An antibody aimed at this site on a CBS domain-containing protein from Mesorhizobium faces a mixed chemical problem. The surface is mostly helical, with alanines, leucines and a loop phenylalanine lying among histidines and charged side chains. A binder has to cover the greasy parts without leaving the polar groups cut off from both water and hydrogen-bond partners.

The target sequence is: MKSQAVLKPLTTARELVEAAIHFIPVGSIVSVRDIVAAVRKADPDLQVTDCELVETIMDRATLHGQFVCFDLRQV

The starting antibody Fv is: VH: EVQLVQSGAEVKKPGESLKISCKGSGYKFSYLYIGWVRQMPGKGLEWMGIIHAVFGIIRYSPSFQGQVTISADKSITTAYLQWSSLKASDTAMYYCARFITDGIGGWFDLWGQGTLVTVSS VL: DIVMTQTPLSSPVTLGQPASISCRSSQSLLKYYGYNSLSWLQQRPGQPPRLLIYEASNRFSGVPDRFSGSGAGTDFTLKISRVEAEDVGVYYCMQDYDGTITFGGGTKVEIK

Folding the sequences together gives this model.
């Protein structure tokens, strides 16, 4: 039997995405490009892919009642 | 040790400028917001605004928009609150606080010791 | 702006007896998945505020279990099951629902 470890980089990504979108009003459009840039600036060594980060942004923005703009400069 | 340390008490005259500071230590300053809260003598708490030093996001309470400037310097893990021209009505205790955004909600989990600002002729 | 109304303004309580503090918001603080964007703070005399309860009912680390939060939507309650001398101070509710933060007017708890 093997224990599943908590994936710290994904937890950190979620926390940074939450901080980046928290003060964006309900019903607003969230730019994927801008949030990815903000998260990478806050933790340049964060060990998550851009795809994982985009998934996190979509998930958290949905929870906040926000819409997501897929700016084509992201994966 | 995780803490927020504010600059010391200030005694000023109306019309003078002032910049007070809040230095965070013992945590990843680049991850979290710092908010500013005013407490006038004998009164309750008033949110003034909030800043994320790395994201460059600043939000002001409508009551304080245009009345103060909130800024930060991430290289020294410090947030600032600044007046260009103090009024006697600015006499108050000013707190900084760290804002946590874990989950959908947010809350202030760590508070500075406060900076007493006295503005009188 | 979301207006937060606290009652009572002052709550004199005998040591060891319960205290109950009410907070009402001018609009629902309920977010998706049952989140209520409400916190409770304690400010002891001469001290900065400290966090007691977050997300309406979650006790912050190091807060005694005699403190409990309840409520949803527009009506929230902070209870102290047995008031101790160290619980004297002013209690504030706080909302962070939609891009702004506002506090209730405060409730003073004191020993009679």
């Amino acid at each position: 039997m093997k224990s599943q470890a908590v994936l710290k980089p994904l937890t950190t990504a979620r926390e940074l995405v939450e901080a980046a979108i928290h003060f964006i009003p309900v019903g607003s459009i969230v730019s994927v490009r801008d949030i990815v840039a903000a998260v990478r600036k806050a933790d340049p060594d964060l060990q998550v892919t851009d795809c994982e980060l985009v998934e996190t942004i979509m998930d958290r923005a949905t929870l906040h009642g926000q819409f997501v703009c897929f700016d084509l400069r992201q994966v | 040790e995780v803490q927020l340390v504010q600059s010391g008490a200030e005694v000023k005259k109306p019309g003078e400028s002032l910049k007070i500071s809040c230095k965070g230590s013992g945590y990843k300053f680049s991850y979290l917001y710092i908010g500013w809260v005013r407490q006038m003598p004998g009164k309750g708490l008033e949110w003034m605004g909030i800043i994320h030093a790395v994201f460059g996001i600043i939000r002001y309470s409508p009551s304080f928009q245009g009345q103060v400037t909130i800024s930060a310097d991430k290289s020294i893990t410090t947030a600032y609150l600044q007046w260009s021209s103090l009024k006697a009505s600015d006499t108050a205790m000013y707190y900084c606080a760290r804002f946590i955004t874990d989950g959908i909600g947010g809350w202030f989990d760590l508070w500075g010791q406060g900076t007493l600002v006295t503005v009188s002729s | 702006d979301i207006v937060m109304t606290q009652t009572p303004l002052s709550s004199p309580v005998t040591l060891g007896q319960p205290a109950s503090i009410s907070c009402r918001s001018s609009q629902s603080l309920l977010k998706y998945y049952g989140y209520n964007s409400l916190s409770w703070l304690q400010q002891r005399p001469g001290q900065p505020p400290r966090l007691l309860i977050y997300e309406a009912s979650n006790r912050f680390s190091g807060v005694p279990d005699r403190f409990s939060g309840s409520g949803a939507g527009t009506d929230f309650t902070l209870k102290i099951s047995r008031v101790e001398a160290e619980d004297v101070g002013v209690y504030y509710c706080m909302q962070d629902y939609d891009g702004t933060i506002t506090f209730g007017g405060g409730t003073k708890v004191e020993i009679k």

All structures and binding effects described here are computed, not measured. HC and LC mark the antibody's heavy and light chains, and residues without a prefix belong to the target. Numbering runs sequentially along each chain rather than following an antibody scheme. Each variant is built on the running best, initially the starting design, and compared with it.

HC I57→A shortens a CDR-H2 isoleucine that only grazes A20. The computed binding call is a loss. The variant cannot be placed on the target with confidence, so there are no reliable contacts to explain the result.

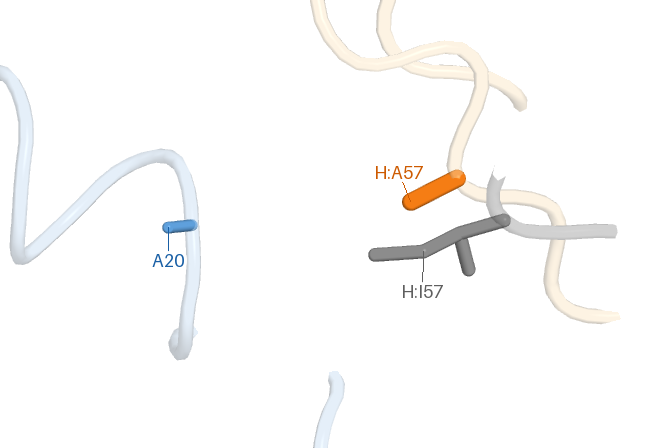
HC I57→A near target A20, with the old side chain in gray, the new one in orange and the target in blue. Only one of the repeated predictions is pictured each time, with dashes for its possible hydrogen bonds; only those that persist from model to model count as bonds in the text.

HC Y31→F removes the hydroxyl from a CDR-H1 tyrosine that rests against T12, L16 and D43 and hydrogen-bonds to D43. Predicted binding trails that of the running best. The phenylalanine keeps only T12, and LC Y32 loses touch with H64. The hydroxyl probably both engages the carboxylate and holds the ring in place against L16.

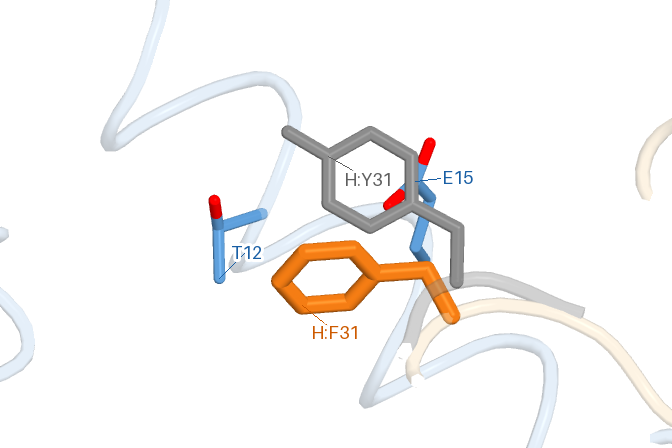
HC Y31→F with target T12 and E15, the old binder overlaid on the new pose.

HC G106→H adds an imidazole in CDR-H3, where glycine makes only glancing contact with H22. The substitution appears inconsequential for modelled binding, and glycine stays. The histidine packs and hydrogen-bonds with both E18 and H22, and the HC G103 backbone bonds to R60. However, H22 loses its contacts with HC T101 and LC D96, and LC Y32 leaves H64, so the gains and losses may cancel.

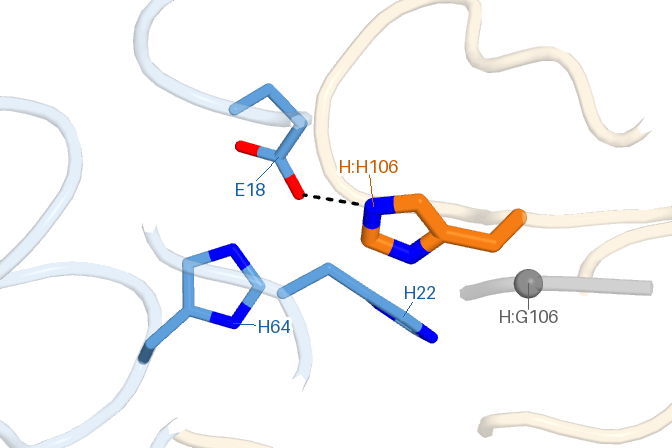
HC G106→H with target E18, H22 and H64.

LC K31→Q replaces a CDR-L1 lysine, just within reach of H64, with a neutral amide. The binder's predicted hold on the target loosens. Glutamine touches H64 just as lightly, but the pose moves: HC Y27 meets L7 and HC I57 settles on A20, while HC Y31 loses T12, L16 and its hydrogen bond to D43. The cost plausibly comes from that disturbance on the other chain.

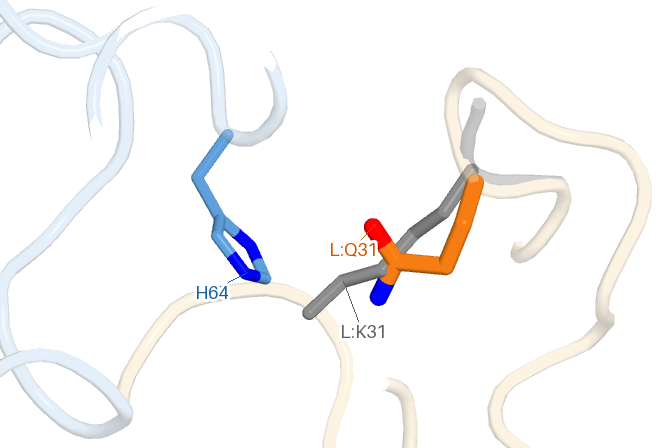
LC K31→Q with target H64, the old binder overlaid on the new pose.

HC Y33→L changes a CDR-H1 tyrosine that lies against A19 and F23 and hydrogen-bonds to the A19 backbone. It is predicted to be unfavorable for binding. No trustworthy pose emerges, so any explanation is tentative, but a leucine side chain can supply neither that hydrogen bond nor an aromatic face.

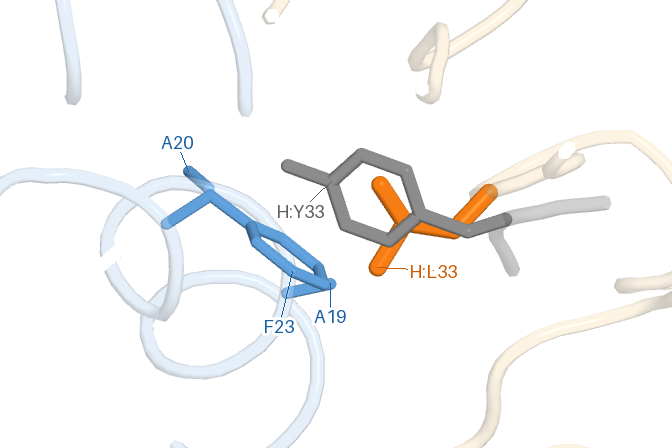
HC Y33→L with target A19, A20 and F23.

HC I104→G removes a CDR-H3 side chain that leans on L63 and H64. The computed binding call is a large gain, and this variant becomes the running best. In place of that packing, the glycine backbone hydrogen-bonds to E18. Glycine allows backbone angles that a β-branched residue resists, so the loop can probably adopt a shape that better presents its main chain to the target.

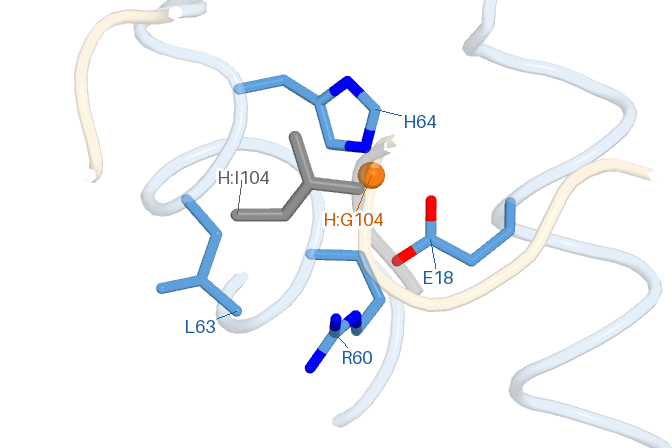
HC I104→G with target E18, R60, L63 and H64.

LC D96→W puts an indole in place of the CDR-L3 aspartate that hydrogen-bonds to H22. Modelled binding falls behind that of the running best. Tryptophan contacts H22 and F23, but the hydrogen bond is gone and HC F99 no longer rests on H22. The target histidine seems better served here by a small polar partner than by more nonpolar surface.

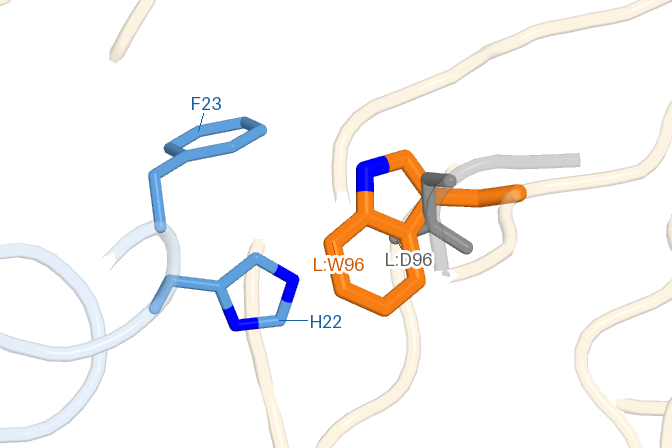
LC D96→W with target H22 and F23.

HC F55→M puts a flexible thioether in CDR-H2, where phenylalanine covers A19, A20, A38 and A42. It appears to matter little for predicted binding and is not kept. Methionine covers the same alanines and reaches L16, while HC I57 closes onto A20. This patch likely needs hydrophobic cover without requiring a ring.

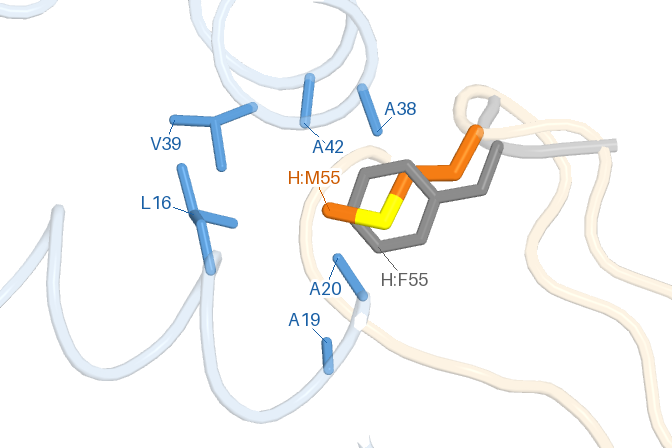
HC F55→M with target L16, A19, A20, A38, V39 and A42.

LC Y33→S shrinks a CDR-L1 tyrosine that, in the running best, sits against L63 and H64. The binder's modelled hold tightens, and the substitution is carried forward. Serine retains L63, the HC G104 backbone gains a hydrogen bond to H64, and LC Y32 reaches V26. Removing the ring may give CDR-H3 room to approach the histidine.

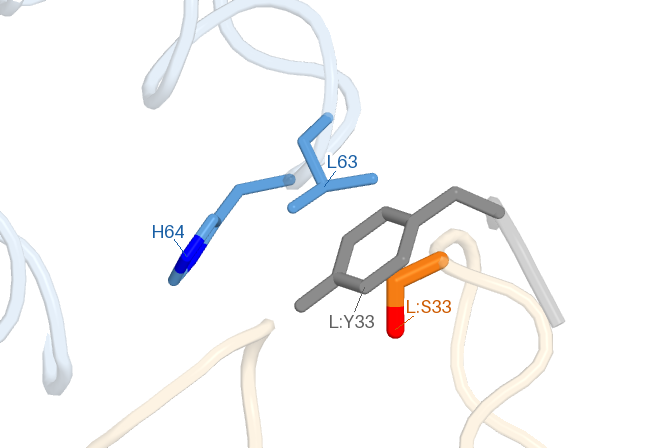
LC Y33→S with target L63 and H64.

HC Y31→N substitutes a short amide for the tyrosine that spans T12, L16 and D43. It is strongly unfavorable for predicted binding. Asparagine merely brushes A42. The salt bridge from HC D102 to R14 also disappears, along with the newly gained H64 bond and V26 contact. HC F55, HC I57 and HC F99 pick up packing on L16, A20 and F23, respectively, without making up the difference. Asparagine is probably too short to do the tyrosine's job.

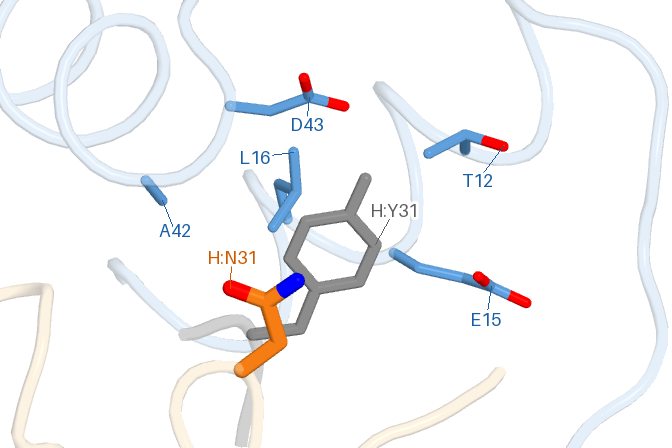
HC Y31→N with target T12, E15, L16, A42 and D43.

HC R59→F exchanges a CDR-H2 arginine lying against F23 for an aromatic ring. The predicted binding call is a loss. Phenylalanine also contacts F23, but hydrogen bonds rearrange elsewhere: HC G103 loses E18, HC G104 switches from H64 to E18, and HC S30 gains the A42 backbone. The ring seems to add little to arginine's packing while unsettling CDR-H3.

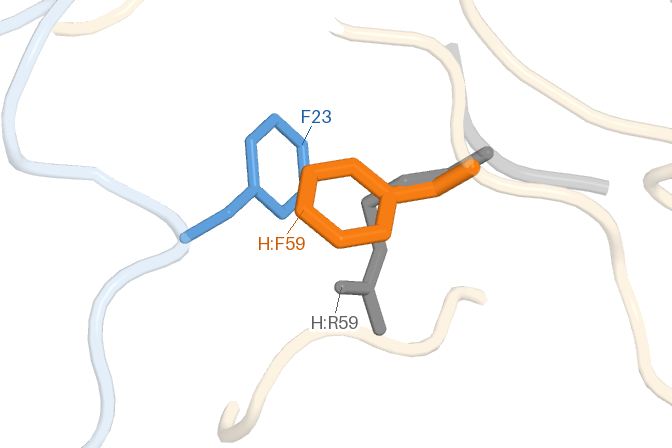
HC R59→F with target F23.

HC I50→Y enlarges another CDR-H2 residue touching F23. Computed binding resembles that of the running best, so isoleucine stays. Tyrosine meets the same phenylalanine with no other change in contacts, which suggests that either side chain provides enough nonpolar surface.

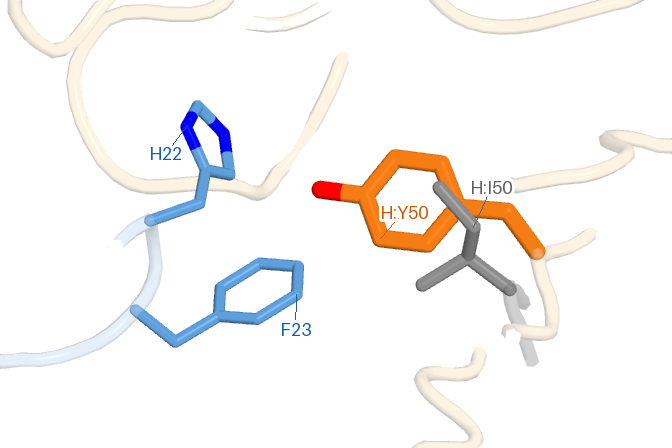
HC I50→Y with target H22 and F23.

HC L32→Y alters a CDR-H1 leucine that has only marginal contact with E15. It appears beneficial to predicted binding and joins the running best. Tyrosine is just as marginal against E15, so the contacts do not explain the gain. It might support the loop between HC Y31 and HC Y33, but that is conjecture.

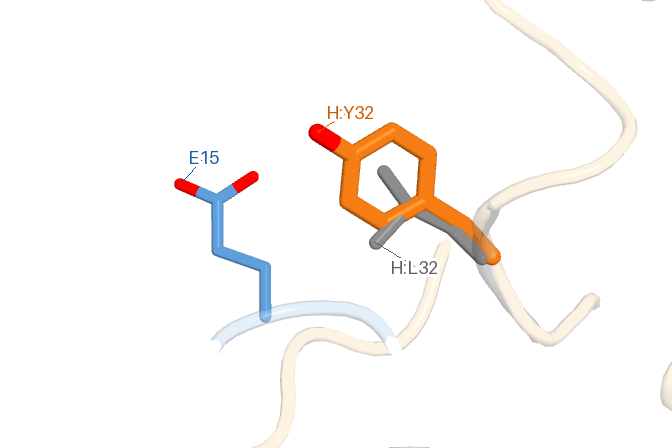
HC L32→Y with target E15.

HC T101→Y adds bulk at a CDR-H3 threonine that now hydrogen-bonds to the A19 backbone and touches H22. The binder's computed hold loosens. Tyrosine lies across E18, A19 and H22 but lacks that bond, and the backbone bonds from HC G103 to E18 and HC G104 to H64 break. The larger side chain probably props the loop away from the target.

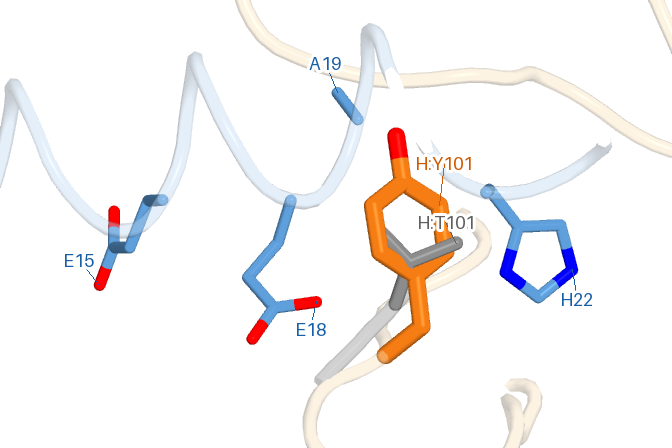
HC T101→Y with target E15, E18, A19 and H22.

HC Y31→K places a positive charge where tyrosine contacts T12 and L16 and bonds to D43. It is predicted to be strongly unfavorable for binding. Lysine keeps L16 and forms a salt bridge with E15, but abandons T12 and D43. Elsewhere, HC F55 reaches L16 and LC S33 makes a main-chain hydrogen bond with L63. A flexible ion pair is apparently a poor replacement for a rigid ring tipped with a hydroxyl.

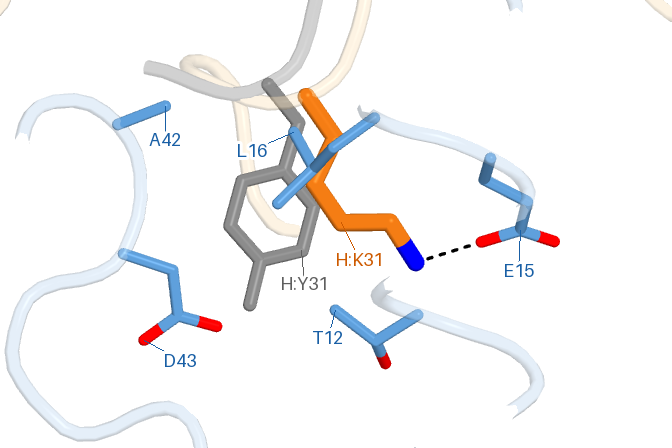
HC Y31→K with target T12, E15, L16, A42 and D43.

HC I57→L moves the branch point of an isoleucine that by now rests on F23. The modelled binding call is essentially no change, and isoleucine is retained. Leucine keeps F23, although HC F55 loses A42 and the salt bridge from HC D102 to R14 opens. Together with the alanine result in the starting design, this suggests that hydrophobic bulk matters more here than exact shape.

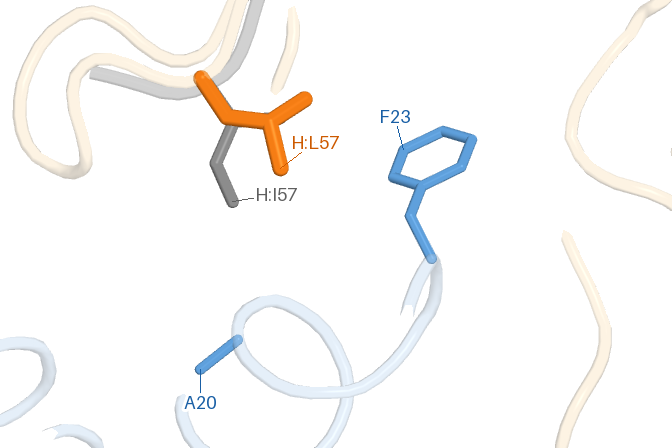
HC I57→L with target A20 and F23.

The best design overall is HC L32→Y + HC I104→G + LC Y33→S. It is predicted to bind far better than the start, and its interface is modelled with confidence.

Its sequence is: VH: EVQLVQSGAEVKKPGESLKISCKGSGYKFSYYYIGWVRQMPGKGLEWMGIIHAVFGIIRYSPSFQGQVTISADKSITTAYLQWSSLKASDTAMYYCARFITDGGGGWFDLWGQGTLVTVSS VL: DIVMTQTPLSSPVTLGQPASISCRSSQSLLKYSGYNSLSWLQQRPGQPPRLLIYEASNRFSGVPDRFSGSGAGTDFTLKISRVEAEDVGVYYCMQDYDGTITFGGGTKVEIK

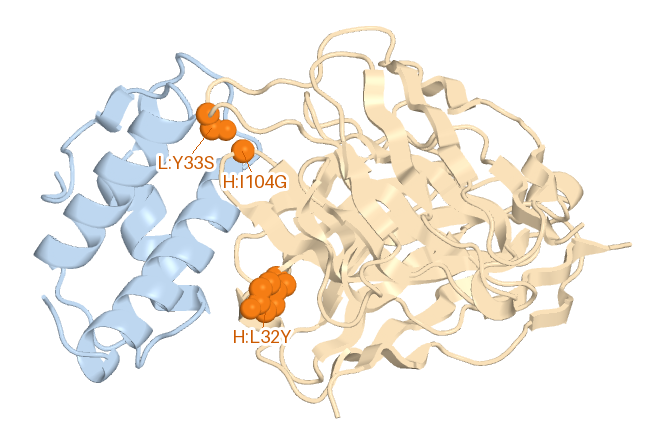
The whole final complex, with the target in pale blue, the binder in pale orange and the side chains that differ from the start as orange spheres.

Against this target, the predictions favor tyrosines in CDR-H1 that pack and hydrogen-bond at once. HC Y31 links T12 and L16 with D43, and phenylalanine, asparagine and lysine all fall short there, the latter two by a wide margin. HC Y33 engages A19 and F23 and is preferred to leucine. Tyrosine is also favored between them at HC 32, for reasons the contacts leave open.

The alanine patch and F23 call for nonpolar cover from CDR-H2, with some latitude. Predicted binding is similar with phenylalanine or methionine at HC 55, isoleucine or tyrosine at HC 50, and isoleucine or leucine at HC 57. Alanine at HC 57 and phenylalanine in place of HC R59 are best avoided.

Around E18, H22 and H64, the predictions favor small residues: glycine at HC 104, serine at LC 33, threonine at HC 101 and aspartate at LC 96. These appear to make hydrogen bonds themselves or leave room for the CDR-H3 backbone to do so. Avoid bulky side chains at these positions, where extra packing comes at the expense of those bonds.